# Fitting a nanobody to a Weissella cupin

How does a binder cover a surface where charged, polar and greasy groups sit side by side? This site on the cupin type-1 domain-containing protein from Weissella poses that problem: burying nonpolar surface is generally favorable, but polar groups stripped of water need new partners.

The target sequence is: MEEKEVATQYGVKTNFRLMPNGEARLGLVATDGSSYTRTVNQTGAWQNSHYHEKYQEVYIVQTGKVVLATYEANDELKLTVYQTGDYFVVPARQSHNIYQEAHAVTHNVKFGDSEPTDWHADEQLDRLIADVDVQTLV

The starting nanobody (VHH) is: EVQLVESGGGLVQAGGSLRLSCAASGSISSIAYMGWYRQAPGKQRVVVASIASNGRITYSNSVKGRFTISRDNAKNTVYLQMNSLKPEDTAVYYCWLMPSPDYDYWGQGTQVTVSS

Backbone model:
Amino acid sequence: MEEKEVATQYGVKTNFRLMPNGEARLGLVATDGSSYTRTVNQTGAWQNSHYHEKYQEVYIVQTGKVVLATYEANDELKLTVYQTGDYFVVPARQSHNIYQEAHAVTHNVKFGDSEPTDWHADEQLDRLIADVDVQTLV
Amino acid sequence: EVQLVESGGGLVQAGGSLRLSCAASGSISSIAYMGWYRQAPGKQRVVVASIASNGRITYSNSVKGRFTISRDNAKNTVYLQMNSLKPEDTAVYYCWLMPSPDYDYWGQGTQVTVSS
Repeated sequence: MEEKEVATQYGVKTNFRLMPNGEARLGLVATDGSSYTRTVNQTGAWQNSHYHEKYQEVYIVQTGKVVLATYEANDELKLTVYQTGDYFVVPARQSHNIYQEAHAVTHNVKFGDSEPTDWHADEQLDRLIADVDVQTLV
Repeated sequence: EVQLVESGGGLVQAGGSLRLSCAASGSISSIAYMGWYRQAPGKQRVVVASIASNGRITYSNSVKGRFTISRDNAKNTVYLQMNSLKPEDTAVYYCWLMPSPDYDYWGQGTQVTVSS
């Protein structure tokens, strides 16, 4: 089914995109602002570090491994590895980034009475991630 | 609502240079990516270069070493300096802005034609 057909037939906003970091995304945004994204990565990549003011997120790992980057209480980097069958929650205002290994498949749902504009970059977390040898974790 | 206005396209001889500009205006809450795509006749629109929110720059292999992307954050403007142009670079070049991964905006495109 073509992207335009999905948007028209089901009344959702769509964003089907091959991202610069190599992620192929199938994104849907419902009229109430909640969203769904399926992500497949061909090469393995980090996303961009960010947080949401209101959105909460659930990630489900269908295939492969992902690494969640967040802050410790002392603002040091925390890395958590998830794999096939795992899920995790990212609460509102928690800065995070995701490394998704090559060929991994994830599903992400965002909810919490918000809109797609609720996305705020966290450059400090990106600086901490720059030194990570993620291949030792996956 | 965001509007993207491209400029700088045109006809140039192989080996020449062009500089594309794209100014973003309107209500912009964030910028996860800005960049350039291009579409040659009969082909799919493909990425040329992008700048992520953390400053990370990505180029397609076909343009590495010849094209340089840059951004002026104060003006919400992205530039593409295209050097050593080849006939294969002939395409419509689209400005692309992604405030968040859930949605993006596209310019109307500017034609770049490289003659042999």

All structures here are modeled, so read every effect on binding as a prediction, not a measurement. Numbering runs sequentially along each chain instead of following an antibody scheme. Swaps are always in the binder, and each variant is compared with the working design, the best so far.

## CDR2 and the charged end of CDR3

Does S53R+D104A improve recognition of the target? No, predicted recognition worsens greatly. Beforehand, S53 in CDR2 rests against target W119, and D104 in CDR3 forms a salt bridge with target R17. The variant has no reliable modeled placement, so contacts cannot explain the loss.

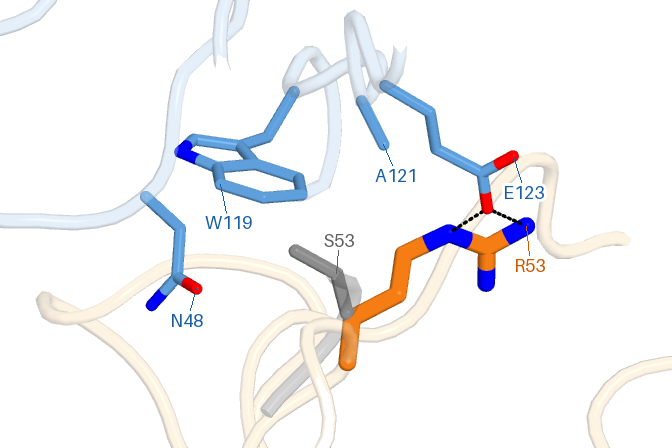
S53R near target N48, W119, A121 and E123, with the old side chain gray, the new one orange and target residues blue. Here and below, any dashes link polar atoms that lie close in one sampled model; the text follows the consensus of the predictions, so the two can differ.

Is R56S+D102G+D104F expected to enhance or reduce affinity? Neither is expected, and the working design stays. In CDR2, R56S gives up only a faint touch on target W46. G102 loses the salt bridge to target K110, while F104 lies against target R17 without pairing charges. Aromatic packing and new CDR1 contacts with target H120 may compensate.

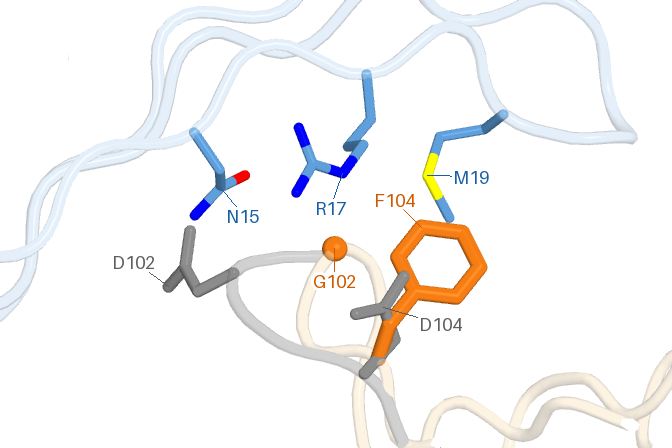
D102G+D104F near target N15, R17 and M19, with the old binder overlaid on the new pose.

Could A52S+W96E+S100Y cost the binder some grip? Yes, the modeled grip loosens. S52 gains a hydrogen bond to target N48, and E96 pairs with target R17. However, the tryptophan's contact with target P20 disappears, and Y100 trades a hydrogen bond to the target's P116 backbone for packing. These CDR3 losses may outweigh the gains.

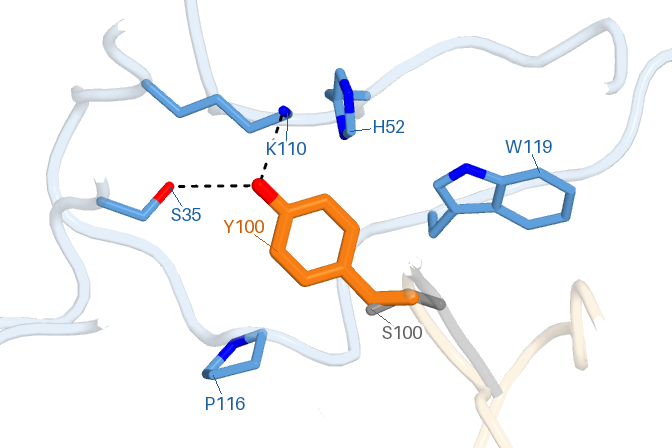
S100Y among target S35, H52, K110, P116 and W119.

## CDR1 and its neighboring loops

If S29N+A52L+N54P were the only difference from the working design, would binding remain the same? No, it is predicted to decrease. N29 in CDR1 loses the hydrogen bond to the target's T117 backbone, L52 leans on target N48, and P54 meets target E123 instead of D126. Greasy leucine may suit its polar neighbor poorly, or proline may constrain CDR2.

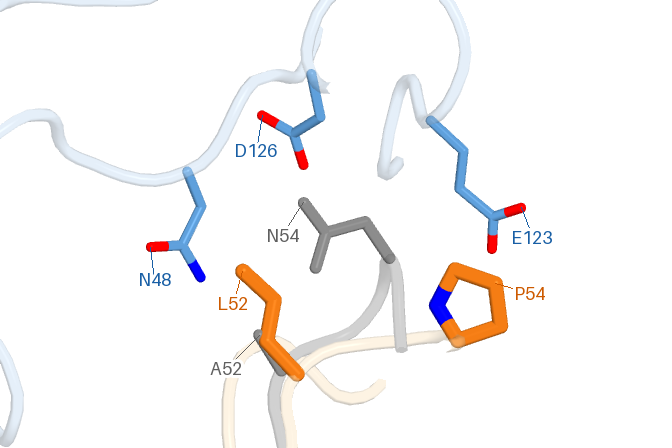
A52L+N54P near target N48, E123 and D126, with the old binder overlaid on the new pose.

Is S30I+P101N better, worse or the same for binding? Worse, by prediction. I30 still touches target W119 but lacks the hydroxyl to bond with its backbone, and binder S29 loses its bond too. N101 gains backbone hydrogen bonds to target N15 and R25 but leaves W119. A looser fit around that tryptophan may be responsible.

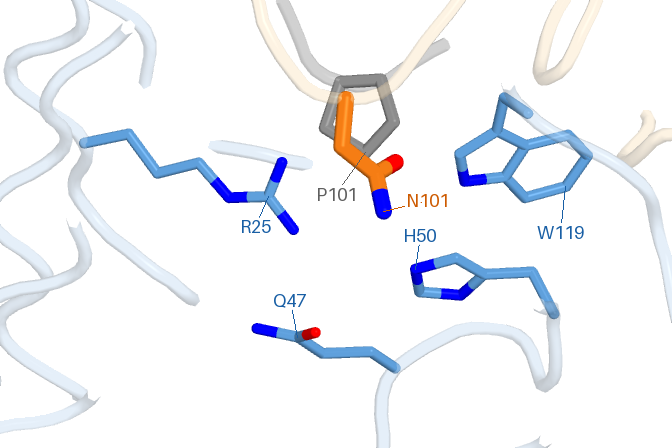
P101N beside target R25, Q47, H50 and W119.

After S50G+D104R, how well does this binder bind? Much less well, the models predict. Glycine removes a CDR2 contact with target P20. R104 replaces the salt bridge to target R17 with a like charge that hardly reaches it, so repulsion plausibly contributes.

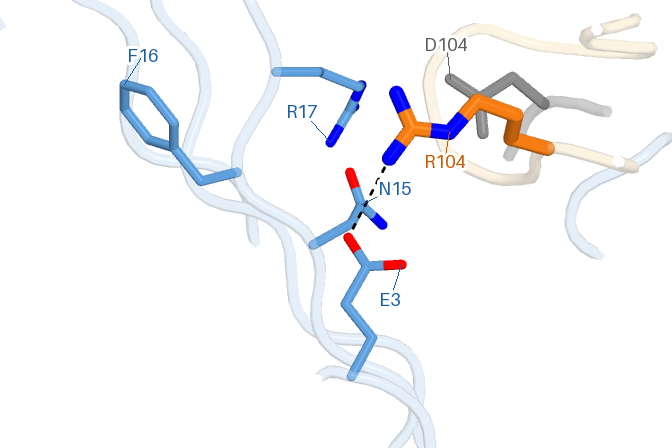
D104R near target E3, N15, F16 and R17.

Does A52V+R56Y improve recognition? No, modeled recognition worsens. V52 moves from the edge of target N48 onto W119, while Y56 only grazes target N48. The binder shifts, and its S29 and S30 lose their hydrogen bonds to the target backbone, suggesting that these CDR2 swaps unseat CDR1.

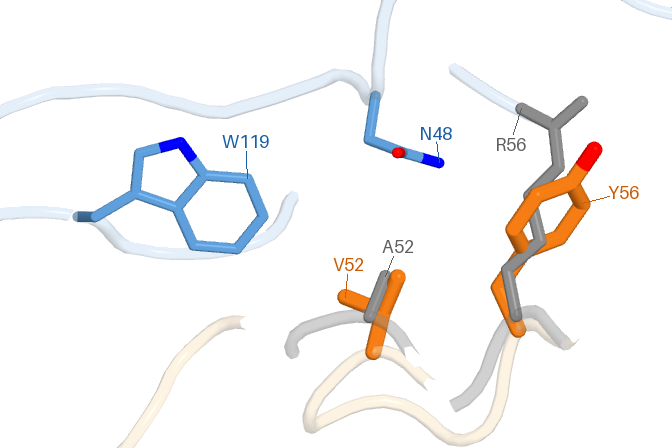
A52V+R56Y near target N48 and W119, with the old binder overlaid on the new pose.

## The tip of CDR3

Should S100I+D102E+D104Q enhance or reduce affinity? A large reduction is expected. E102 keeps the salt bridge to target K110, but Q104 merely rests against target R17. I100 reaches target H52 and Y55 while losing the P116 backbone bond, and binder P101 leaves target W119. Extra bulk may seat the loop less well.

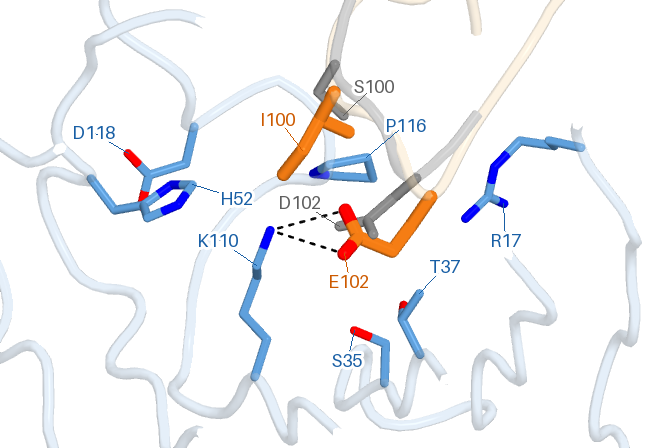
S100I+D102E among target residues including H52, K110 and P116.

Could S30L+D102W cost some grip? Yes, the predicted grip loosens sharply. W102 spreads across target H52, Y55, K110, P116 and W119 but forfeits the salt bridge. L30 moves from target W119 to A121, and positions 29 and 30 both lose their hydrogen bonds. Since an earlier variant tolerates glycine at 102, bulk or the CDR1 disruption is a likelier cause than lost charge alone.

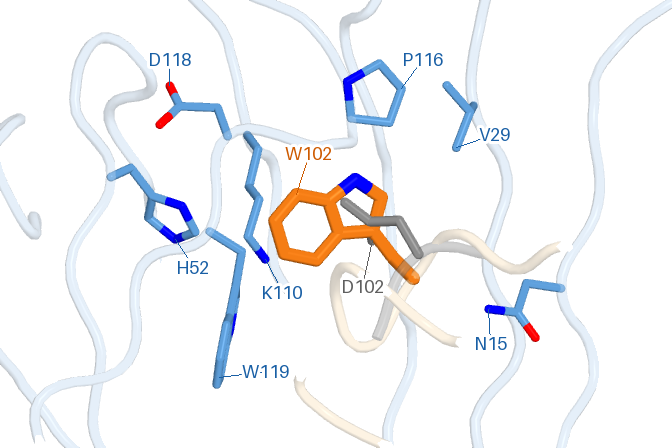
D102W among target residues including H52, K110, P116 and W119.

## Around target R17 and N48

With only S29T+D104E changed, would binding remain the same? No, it is predicted to increase, and this becomes the working design. E104 preserves the salt bridge to target R17 with a longer side chain, while T29 loses the bond to target T117. The benefit may be indirect: binder S30 now bonds to the target's A121 backbone, and binder N54 to target N48.

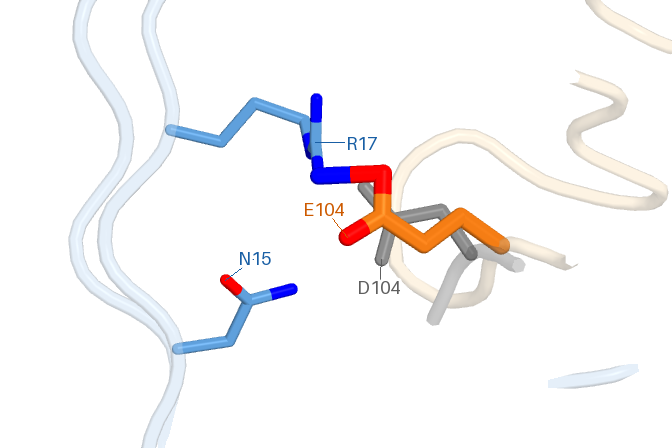
D104E beside target N15 and R17.

Is I31V+S53R better, worse or the same for binding? Far worse, in the prediction. Position 31 in CDR1 only brushes target W119 either way. R53 replaces serine's glancing contacts with packing on target A121 and a salt bridge to E123, which does not explain the loss. Both variants containing R53 fare badly, hinting at a poor fit, though neither isolates it.

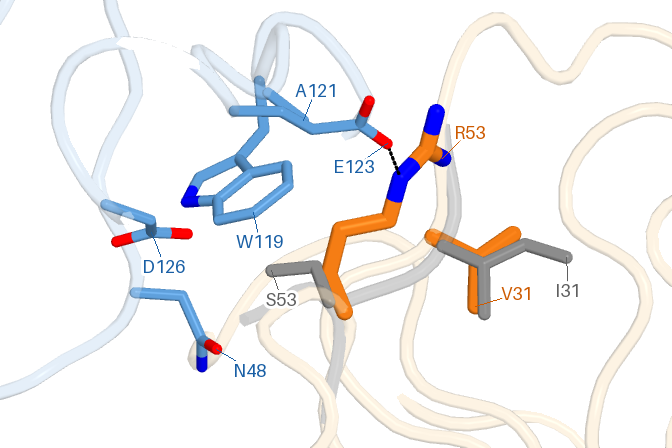
I31V+S53R near target N48, W119, A121, E123 and D126.

After S53T+N54S+Y103G, how well does the binder bind? Less well than before, as modeled. T53 reaches target E123, but the shorter S54 loses the hydrogen bonds to target N48, as does binder Y33. G103 gives up packing against target T117. Either the thinner polar network or a floppier CDR3 could matter.

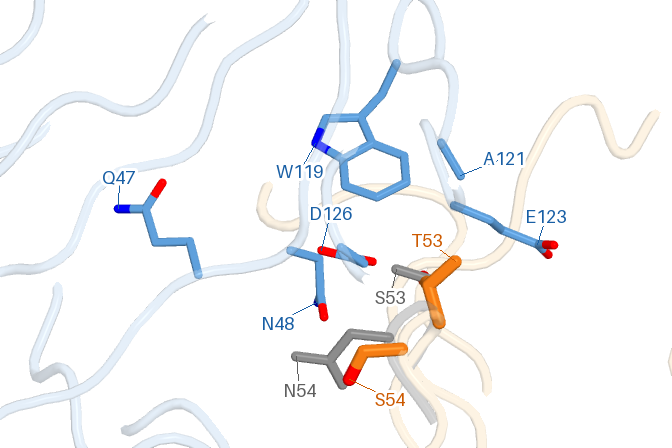
S53T+N54S near target Q47, N48, W119, A121, E123 and D126.

Does A32E+T58I+E104D improve recognition? Yes, predicted recognition improves, and all three swaps carry forward. In CDR1, alanine simply touches target W119; E32 keeps that contact and adds a salt bridge to target R25 and a hydrogen bond to N48. In CDR2, I58 settles against target P20 and N21, where threonine hardly reaches P20. Restored D104 still pairs with target R17. Both charge matching and nonpolar packing may help.

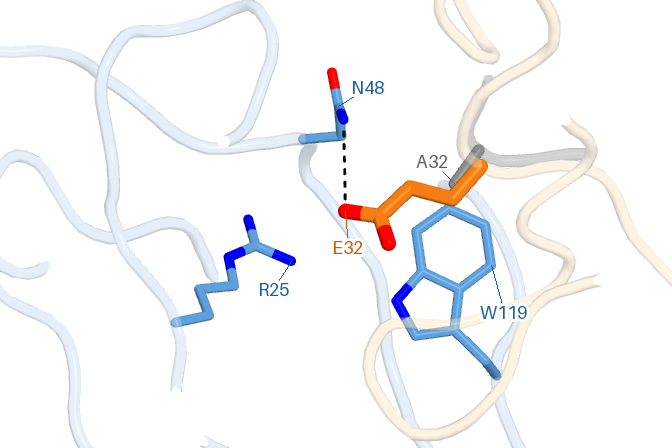
A32E beside target R25, N48 and W119.

## Around target P20, P116 and W119

Is Y33W+D102E+Y103G expected to enhance or reduce affinity? It is expected to reduce it. W33 in CDR1 keeps target P20 but loses M19, and G103 abandons target P116 and T117. E102 retains the bonds to target S35 and K110, so lost packing seems the likelier cause.

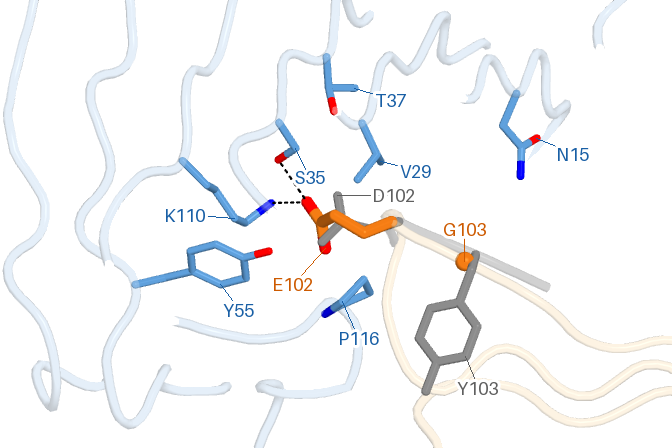
D102E+Y103G among target residues including V29, S35, K110 and P116.

Could S53Y+Y103L cost the binder some grip? No, the computed grip tightens, and both swaps join the working design. Where serine packs only against target W119, Y53 also covers N48, A121 and E123 and hydrogen-bonds to D126. A ring tipped with a hydroxyl appears to suit this mixed patch. L103 keeps little of tyrosine's contact with target P116 and T117, although neither swap is tested alone.

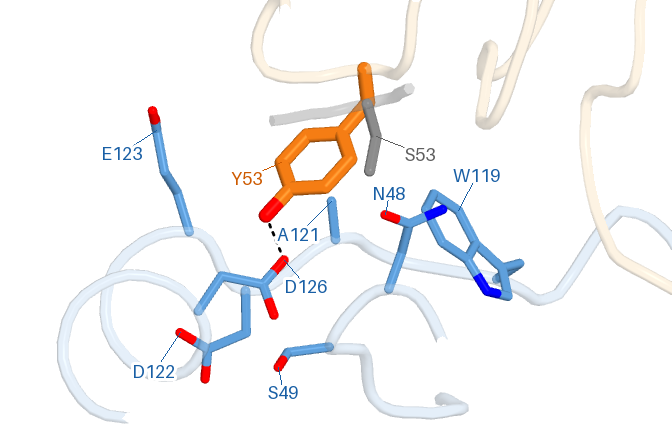
S53Y among target residues including N48, W119, A121, E123 and D126.

If W96G+P99A were the only difference, would binding hold steady? No, it is predicted to decrease. W96 in CDR3 covers target R17, M19 and P20, whereas glycine makes no lasting contact. Position 99 skims target W119 either way. Losing the large ring plausibly hurts, though removing proline may also loosen the loop.

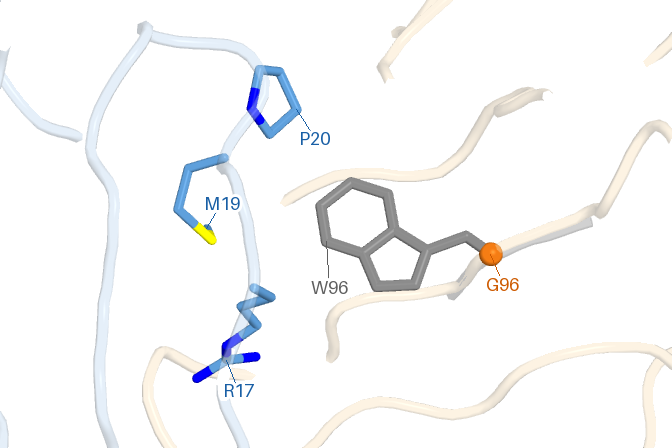
W96G beside target R17, M19 and P20.

## The whole interface

The best design carries S29T+A32E+S53Y+T58I+Y103L. It is predicted to bind far better than the starting nanobody, with a confidently modeled interface.

Its sequence is: EVQLVESGGGLVQAGGSLRLSCAASGSITSIEYMGWYRQAPGKQRVVVASIAYNGRIIYSNSVKGRFTISRDNAKNTVYLQMNSLKPEDTAVYYCWLMPSPDLDYWGQGTQVTVSS

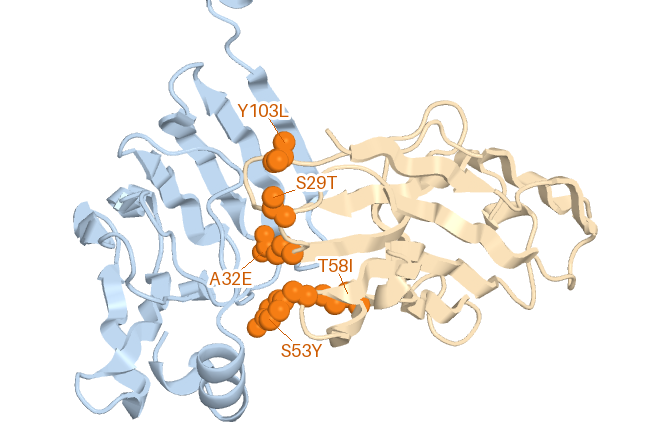
The final complex, with the target pale blue, the binder pale orange and side chains that differ from the start as orange spheres.

What does this target want from a binder? The predictions favor covering two patches. Around target M19 and P20, they favor aromatic or nonpolar side chains: binder Y33, V47, I58, W96 and M98. Around target W119 and N48, they favor packing combined with hydrogen bonding, supplied by binder E32, Y53 and a small S100, supported by P101. E32 keeps its bond to target N48 in the final model, though the R25 salt bridge no longer appears.

Acids at binder 102 and 104 match target K110 and R17, although one variant loses both at no clear predicted cost. The predictions discourage arginine at 53 or 104, greasy replacements at 30 or 52, bulk at 100, glycine at 103 and removal of W96. Each warning comes from combined swaps, so none is proof about a single position.